# Shaping a minibinder's interface with Ribonuclease H

The target was Ribonuclease H from *Pelobacter propionicus*.

Target sequence: MSARPDQSRTAAPSATTSPVEIYCDGACSGNPGPGGYGAILRYNGHEKEIRGSEAHTTNNRMELTAAMEALRLLTRPCRITIVTDSQYLVKGMTEWIQGWQRRGWQNSKKEPVLNRDLWEELLKLSAHHDVSWQWIRGHAGHAENERCDSLARQAITEMRGAP

Starting binder: PIFAPDEPSEAERQEVLRRAVRRFFRGESSGPNRLFSLIVMALASPDFTPAERRILRDRAARILEDPERRGRLSPSVLAAFRRFVAEEDRRAQ

Structure prediction before any mutation:
């Protein structure tokens, strides 16, 4: 029984705390085909890079996987900004997901929404953490985005070149 | 450390979730994006307690009552908040 509306106004650390910054990108040789993802996580001068690959995937799956794998590395609840050149990822998480849930995961053509498995995991991660999504134009000189693309492509090369 | 050195186990990931949920429902301030994600989950799942659903409902309603905060919401977030508040108000009748 809460009679006091101001209990939700306890001091918010977000006004004085830098977010965790996550840059992520996916790549695919063919669509479908071999794919990779890369991400850079930054907080208080610390940085971590990750990458991974899948033998048979799509560009859109790798974009979602990049964000999911980066978020999964956080060991505590955080305030996060995710920077991506994927309009699919940003619009899915900020515009489309509640409608998909309401319609039983069908798109406007009444077909099953692709990548539902990844969308549901990203929704859970966005409830664990305080996530903001930031779109940037790809191939526009954003150093971190270019590095994430390189990580994604390096992962594909490593998968194919393994002895 | 804030970044796990290796891929976390499923148990470790679930502990992060439990901590996040406890902090939110104890009154930790957070932006509307996290509230949106929790509400989308609550619309699909019975896993939240009635007390938790009331807290979610009250936080969404407070944002909807403030024209400045409401005006910053995308149409999709606004629709989700309004739907959830209406559904919870019907449950309370």
């Amino acid at each position: 029984m809460s009679a006091r509306p101001d209990q939700s106004r306890t001091a918010a650390p977000s006004a004085t705390t830098s977010p965790v910054e996550i840059y992520c990108d996916g790549a695919c040789s063919g669509n479908p085909g071999p794919g990779g993802y890369g991400a850079i996580l930054r907080y208080n001068g610390h940085e971590k890079e990750i990458r991974g690959s899948e033998a048979h995937t799509t560009n859109n799956r790798m974009e979602l996987t990049a964000a999911m794998e980066a978020l999964r590395l956080l060991t505590r609840p955080c305030r996060i900004t995710i920077v991506t050149d994927s309009q699919y990822l940003v619009k899915g998480m900020t515009e489309w997901i509640q409608g998909w849930q309401r319609r039983g995961w069908q798109n406007s053509k009444k077909e099953p929404v692709l990548n539902r498995d990844l969308w549901e995991e990203l929704l859970k991660l966005s409830a664990h953490h305080d996530v903001s999504w930031q779109w940037i134009r790809g191939h526009a000189g954003h150093a971190e985005n270019e590095r994430c693309d390189s990580l994604a492509r390096q992962a594909i090369t490593e998968m194919r070149g393994a002895p | 450390p804030i970044f796990a050195p290796d891929e976390p186990s499923e148990a470790e990931r679930q502990e992060v979730l439990r901590r996040a949920v406890r902090r939110f429902f104890r009154g930790e301030s957070s932006g509307p994006n996290r509230l949106f994600s929790l509400i989308v989950m609550a619309l699909a799942s019975p896993d939240f307690t009635p007390a938790e659903r009331r807290i979610l409902r009250d936080r969404a309603a407070r944002i909807l009552e403030d024209p400045e905060r409401r005006g910053r919401l995308s149409p999709s977030v606004l629709a989700a908040f309004r739907r959830f508040v209406a559904e919870e108000d019907r449950r309370a009748q």

All structures and binding changes described here were computer predictions, not lab measurements.

## Where helices 1 and 2 meet the target

The first mutant changed V to I at position 16 of the binder, and it ranked better than the starting design. In helix 1, V16 had only grazed target T75 and R76, while I16 brushed target H128 instead. Contacts this light did not clearly explain the gain. The mutant became the parent, the best design so far and the basis for the next comparison.

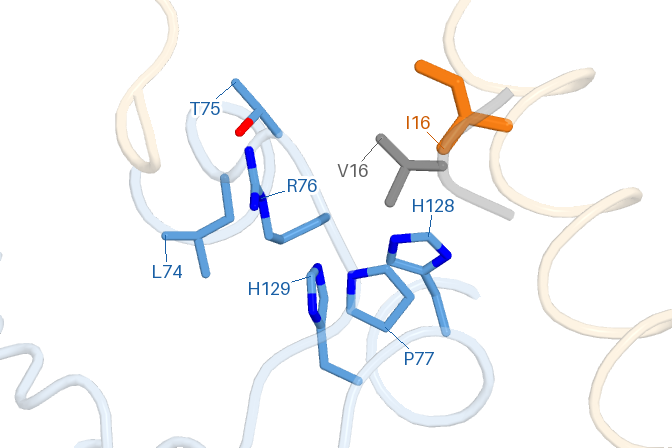
V to I at position 16, with the old side chain in gray, the new one in orange, and target residues including T75, R76 and H128 in blue. Throughout, dashed lines are the polar contacts of just the one model drawn; the description keeps to bonds found in a majority of the models.

With R to K at position 34, predicted binding was far weaker. In helix 2, R34 had rested against target A127 and hydrogen-bonded to its backbone. K34 shifted both interactions to target H129, and the hydrogen bonds from binder S37 to target S126 and from binder V40 to target Q101 disappeared. Lysine kept the positive charge, so arginine's reach and hydrogen-bonding geometry may have helped seat the helix.

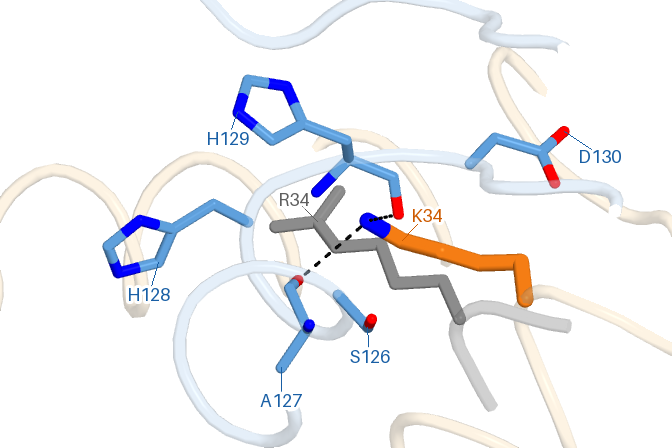
R to K at position 34, beside target residues S126 through D130.

Changing F to S at position 36 had a strongly negative predicted effect. The parent's F36, also in helix 2, lay against target I97 and Q98, whereas the mutant could not be placed reliably on the target. Serine is small and polar, and probably could not replace the ring's nonpolar contact.

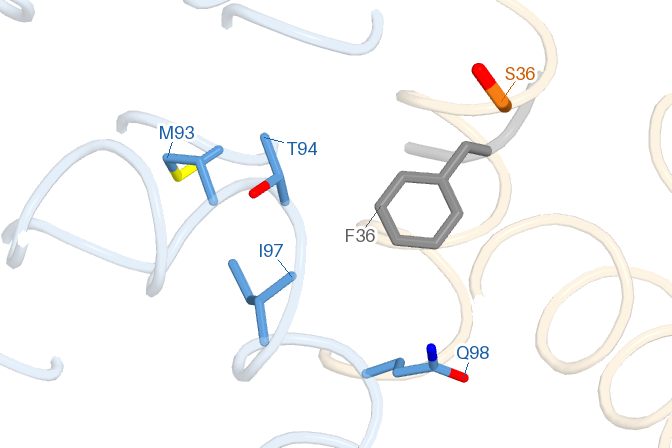
F to S at position 36, overlaid on the parent's pose near target M93, T94, I97 and Q98.

## The N-terminal loop and the helical contacts

A mutant combining F to I at position 3 with R to K at position 34 ranked far lower. In the parent, F3 reached from the N-terminal loop across a broad target surface that included L41, Y43, K48 and L74, while R34 bonded to the backbone of target A127. The mutant had no dependable binding arrangement. Since K34 had already ranked far lower alone, this result said little about isoleucine at position 3.

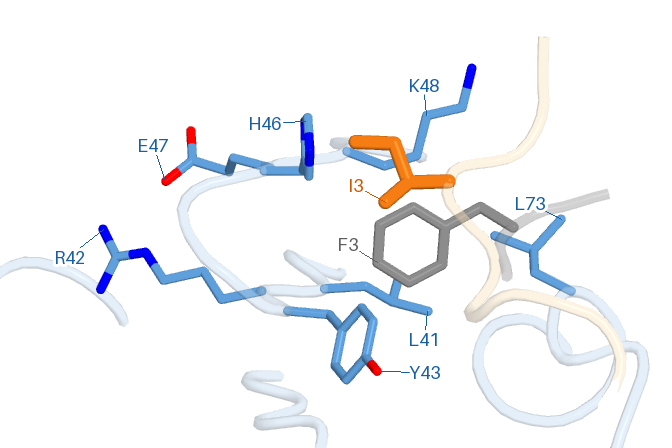
F to I at position 3, among target residues including L41, Y43, H46 and K48.

Next came I to F at position 2 with S to L at position 76, and the pair ranked far worse. Binder I2 had touched target Y43 and C78 while its backbone hydrogen-bonded to target T75. In helix 5, S76 had contacted target E95 and made a backbone hydrogen bond to target Q98. The mutant's placement was uncertain. Either larger side chain might have disturbed those backbone bonds, but their effects could not be separated.

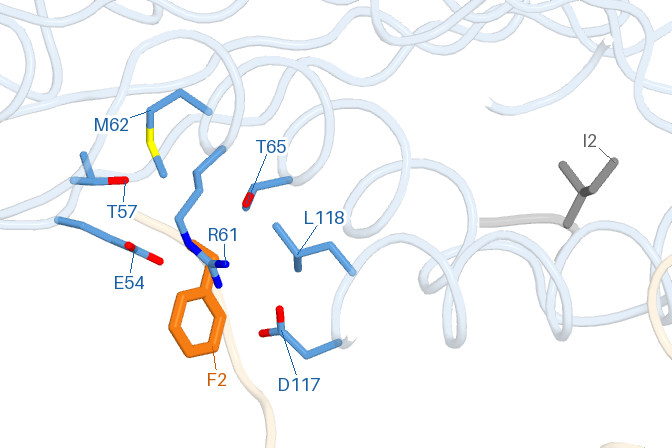
I to F at position 2, overlaid on the parent's pose, with target residues including E54, R61, M62 and D117.

Predicted binding was also far weaker with I to R at position 2 plus A to P at position 4. Both original residues made backbone-to-backbone hydrogen bonds, I2 with target T75 and A4 with target L73. No trustworthy complex emerged for the mutant. Proline lacks an amide hydrogen and restricts the backbone, while arginine puts a charge where a nonpolar contact had been, so either could have unsettled the loop.

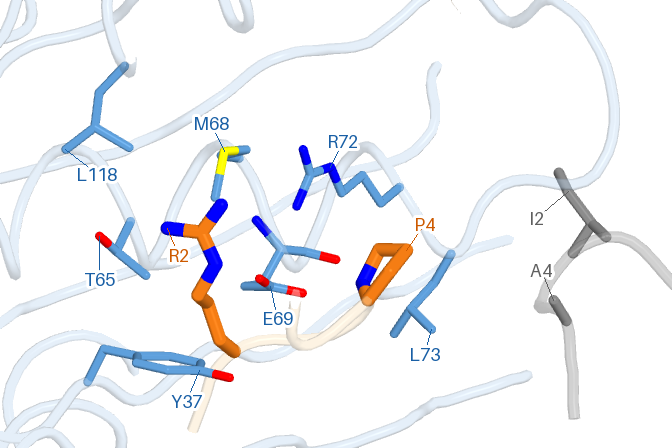
I to R at position 2 and A to P at position 4, overlaid on the parent's pose, with target residues including E69, R72 and L73.

## Helix 2 and the loop leading into it

The substitution of F to R at position 36 ranked far below the parent. It removed the ring that lay on target I97 and Q98, and left the binder's position unresolved. With both a small polar residue and a long charged one faring badly, this site appeared to need a hydrophobic surface, which length alone could not supply.

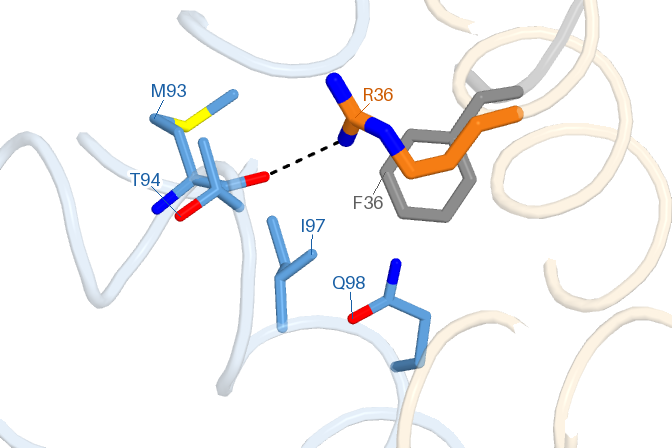
F to R at position 36, facing target M93, T94, I97 and Q98.

For V to Q at position 40, the predicted effect was large and negative. Binder V40 had nestled among target I97, Q98, Q101 and L123, with its backbone hydrogen-bonded to that same Q101. The mutant's contacts were too uncertain to read. A longer, polar glutamine plausibly fitted poorly in a space partly lined by isoleucine and leucine.

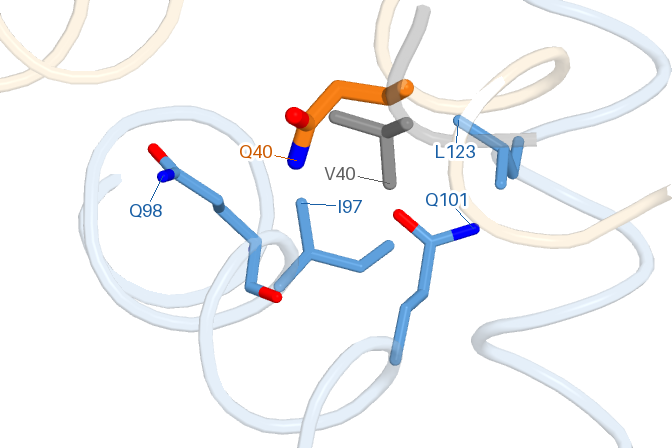
V to Q at position 40, among target I97, Q98, Q101 and L123.

Changing S to A at position 30 made predicted binding stronger. Neither residue, in the loop before helix 2, kept up any contact with the target, so the interface offered no direct explanation. An effect on the loop's own shape was one possibility. A30 joined I16 in the parent.

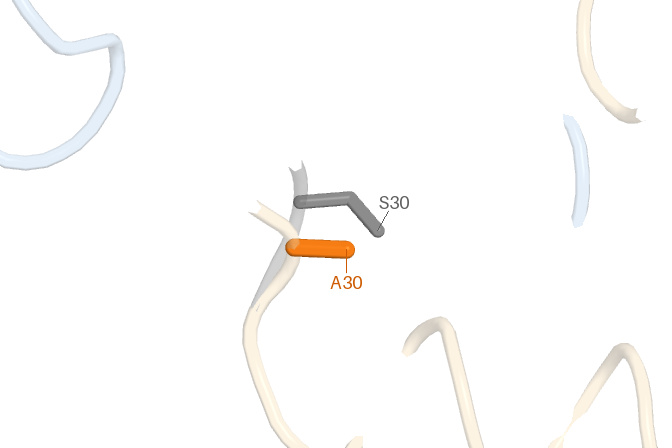
S to A at position 30, with no target residue near enough to be drawn.

Pairing A to H at position 20 with M to T at position 41 gave a mutant that ranked far worse. Binder A20 had sat against target H128, and binder M41 against target L123 and K124. The mutant found no convincing position on the target. Histidine added bulk to helix 1, while threonine shortened a nonpolar side chain in helix 2 and is less suited to helices. Either could have contributed.

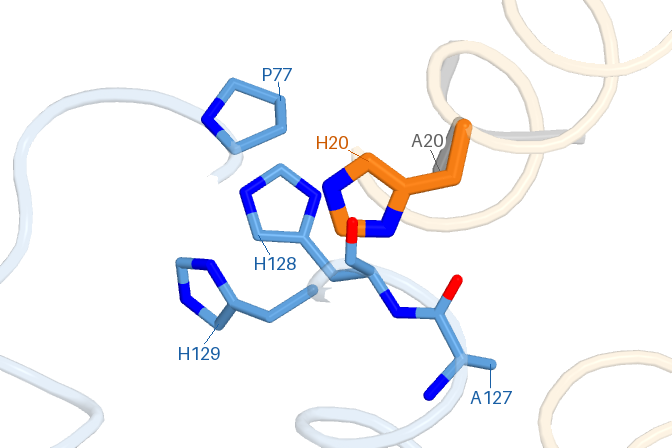
A to H at position 20, overlaid on the parent's pose beside target P77, A127, H128 and H129.

## Charged and polar patches on the target

The mutant carrying E to V at position 7 and R to W at position 13 ranked higher. Both old residues had faced like charges, E7 near target E69 and R13 near target R72. The new V7 lay against target R72 and L73. W13 hydrogen-bonded to target E121 and contacted target K124, L125 and H128, although binder M41 lost touch with target K124.

Less repulsion and new nonpolar contact could both have helped, but neither substitution was tested alone. Both were carried forward.

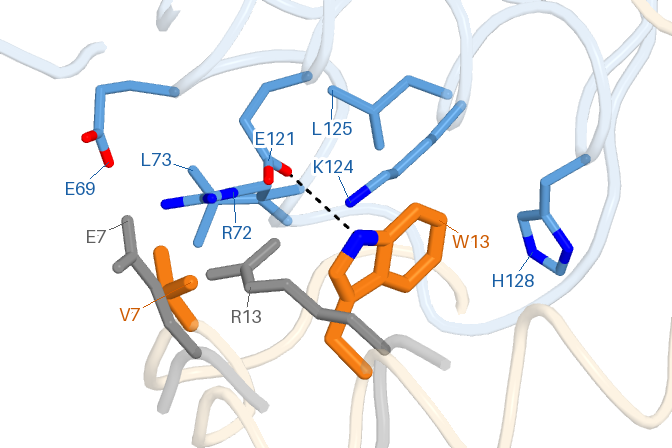
E to V at position 7 and R to W at position 13, with target residues including E69, R72, E121 and K124.

Substituting R to W at position 83 together with F to V at position 84 weakened predicted binding. In helix 5, R83 had rested against target R102 despite their shared charge, and F84 had skimmed the same residue. W83 made only a glancing contact, and V84 made no lasting one.

Target R102 also lost its contact with binder L43 and its salt bridge with binder E87. A new hydrogen bond from binder S76 to the backbone of target T94 apparently did not compensate. The contacts around this pair of like charges may have been worth more than removing the repulsion.

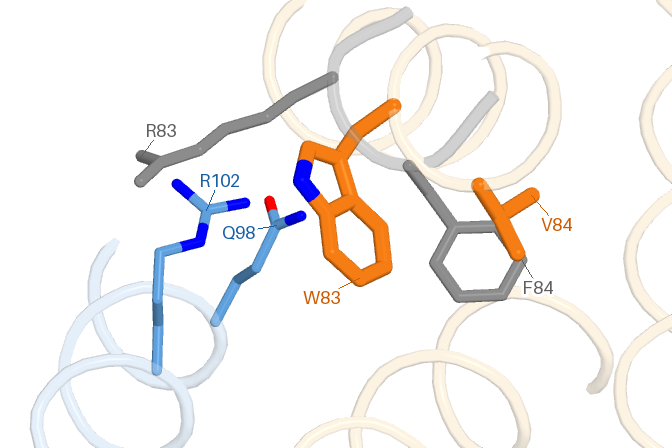
R to W at position 83 and F to V at position 84, near target Q98 and R102.

With G to K at position 31 and A to R at position 44, the design ranked far lower. Binder G31 had lightly touched target D130 from the loop, and A44 had met target Q101 from helix 2. The mutant could not be modelled in a reliable complex. Losing glycine's flexibility or crowding the alanine's site might have been responsible.

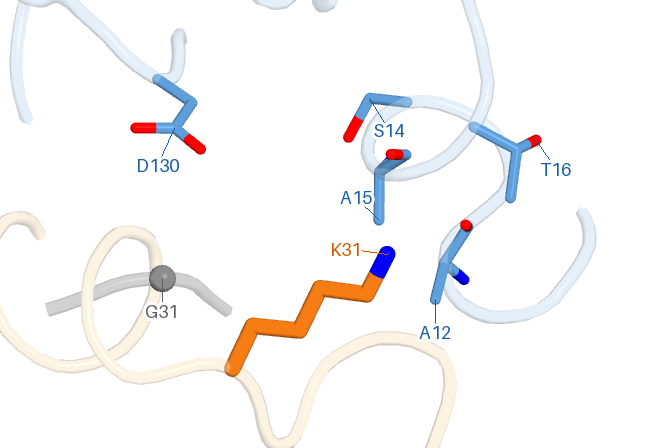
G to K at position 31, overlaid on the parent's pose, with target A12, S14, A15, T16 and D130.

Tried alone, A to H at position 20 had a negative predicted effect. H20 kept alanine's contact with target H128, added a hydrogen bond to it and reached target P77. Binder L17 also gained contact with target H128. These additions did not explain the decline, and showed that more contact need not mean a better rank. The steeper fall of the earlier pair hinted that T41 had carried its own cost, though the parents differed.

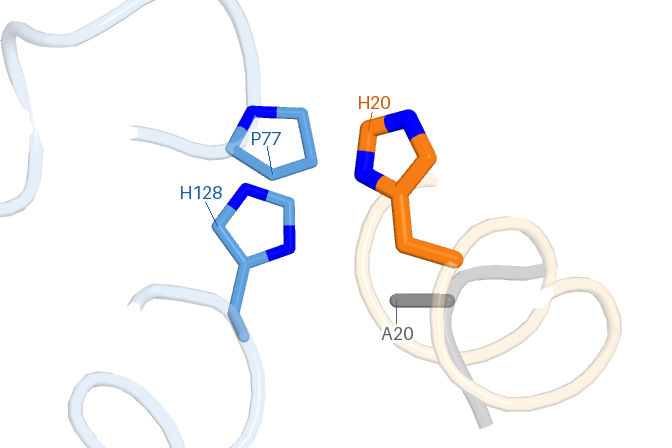
A to H at position 20, next to target P77 and H128.

The combination of S to H at position 76 and A to D at position 80 ranked far worse. In the parent's helix 5, S76 lay against target E95 and A80 just reached target Q98. Where the mutant would sit was unclear. Histidine may have been too bulky, as leucine may have been earlier, or aspartate may have brought an unfavorable charge toward the acidic target E95.

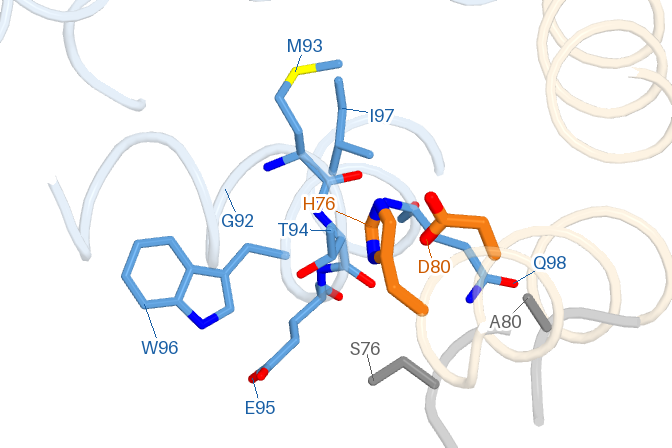
S to H at position 76 and A to D at position 80, overlaid on the parent's pose beside target residues G92 through Q98.

## The target helix around K124 and A127

A mutant with W to R at position 13 and L to Y at position 17 ranked better. The restored R13 gave up tryptophan's contacts and returned beside target R72, while Y17 lay against target K124 as leucine had. Binder M41 regained its contact with target K124, and binder E10 was no longer near the like charge of target E121. Binder A4 lost a backbone hydrogen bond to target K48.

Tyrosine's ring may have suited the lysine's long side chain, but the credit belonged to the pair, and both were kept. Tryptophan at position 13 was evidently not essential for a high rank.

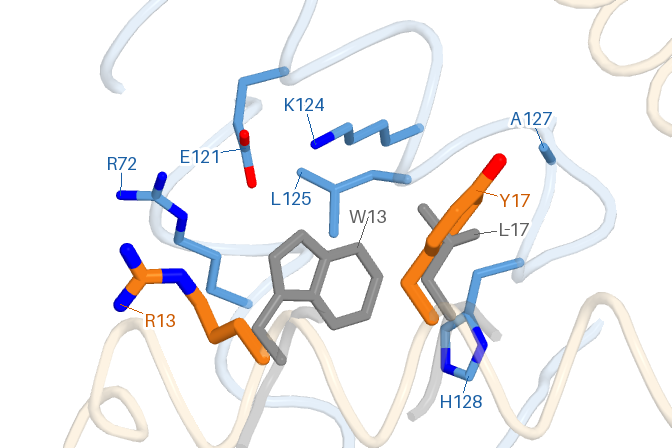
W to R at position 13 and L to Y at position 17, with target residues including R72, E121, K124 and H128.

Changing R to Y at position 34 along with M to F at position 41 made predicted binding weaker. Y34 preserved the hydrogen bond to the backbone of target A127 and extended its contacts to target D130. F41 met target L123 and K124, just as methionine had.

Farther away, binder I16 moved from target H128 to target T75 and R76, binder F3 traded target E47 for target V20, and binder A4 no longer rested against target L73. The two rigid rings may have shifted how the binder sat, though neither could be blamed individually. The parent was retained.

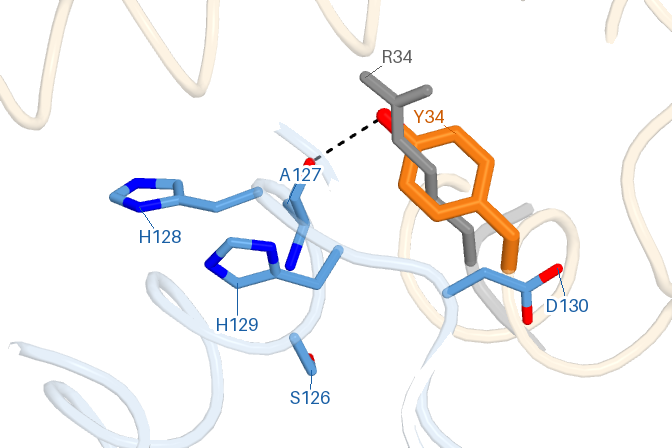
R to Y at position 34, alongside target residues S126 through D130.

## What this target wants from a binder

The best design overall was the mutant that restored R13 and introduced Y17, and it ranked far better than the start. It differed from the start by E to V at position 7, V to I at position 16, L to Y at position 17 and S to A at position 30.

Final binder: PIFAPDVPSEAERQEIYRRAVRRFFRGESAGPNRLFSLIVMALASPDFTPAERRILRDRAARILEDPERRGRLSPSVLAAFRRFVAEEDRRAQ

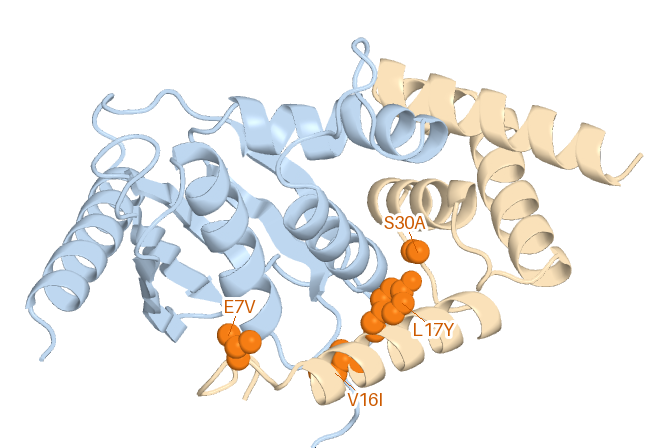
The final complex, with the target in pale blue, the binder in pale orange and the side chains that differ from the start as orange spheres.

The predictions most clearly favored preserving the contact face of binder helix 2. That meant arginine at position 34 to reach the backbone of target A127, a hydrophobic ring at 36 against target I97, and a compact nonpolar residue at 40 near target L123. Lysine at 34, serine or arginine at 36, and glutamine at 40 each made predicted binding far weaker.

Evidence from paired substitutions was less direct. In the binder's N-terminal loop, it favored keeping I2, F3 and A4, which supplied nonpolar contacts and backbone hydrogen bonds, and using valine in place of an acid at position 7. It also favored binder Y17 and M41 against target K124, and keeping binder L43, R83 and E87 gathered around target R102.

Elsewhere, the predictions leaned toward small residues at binder positions 20, 31, 44, 76 and 80, although only position 20 was tested alone. They argued against crowding those sites, making the nonpolar anchors polar, or removing a like charge at the expense of the contacts around it.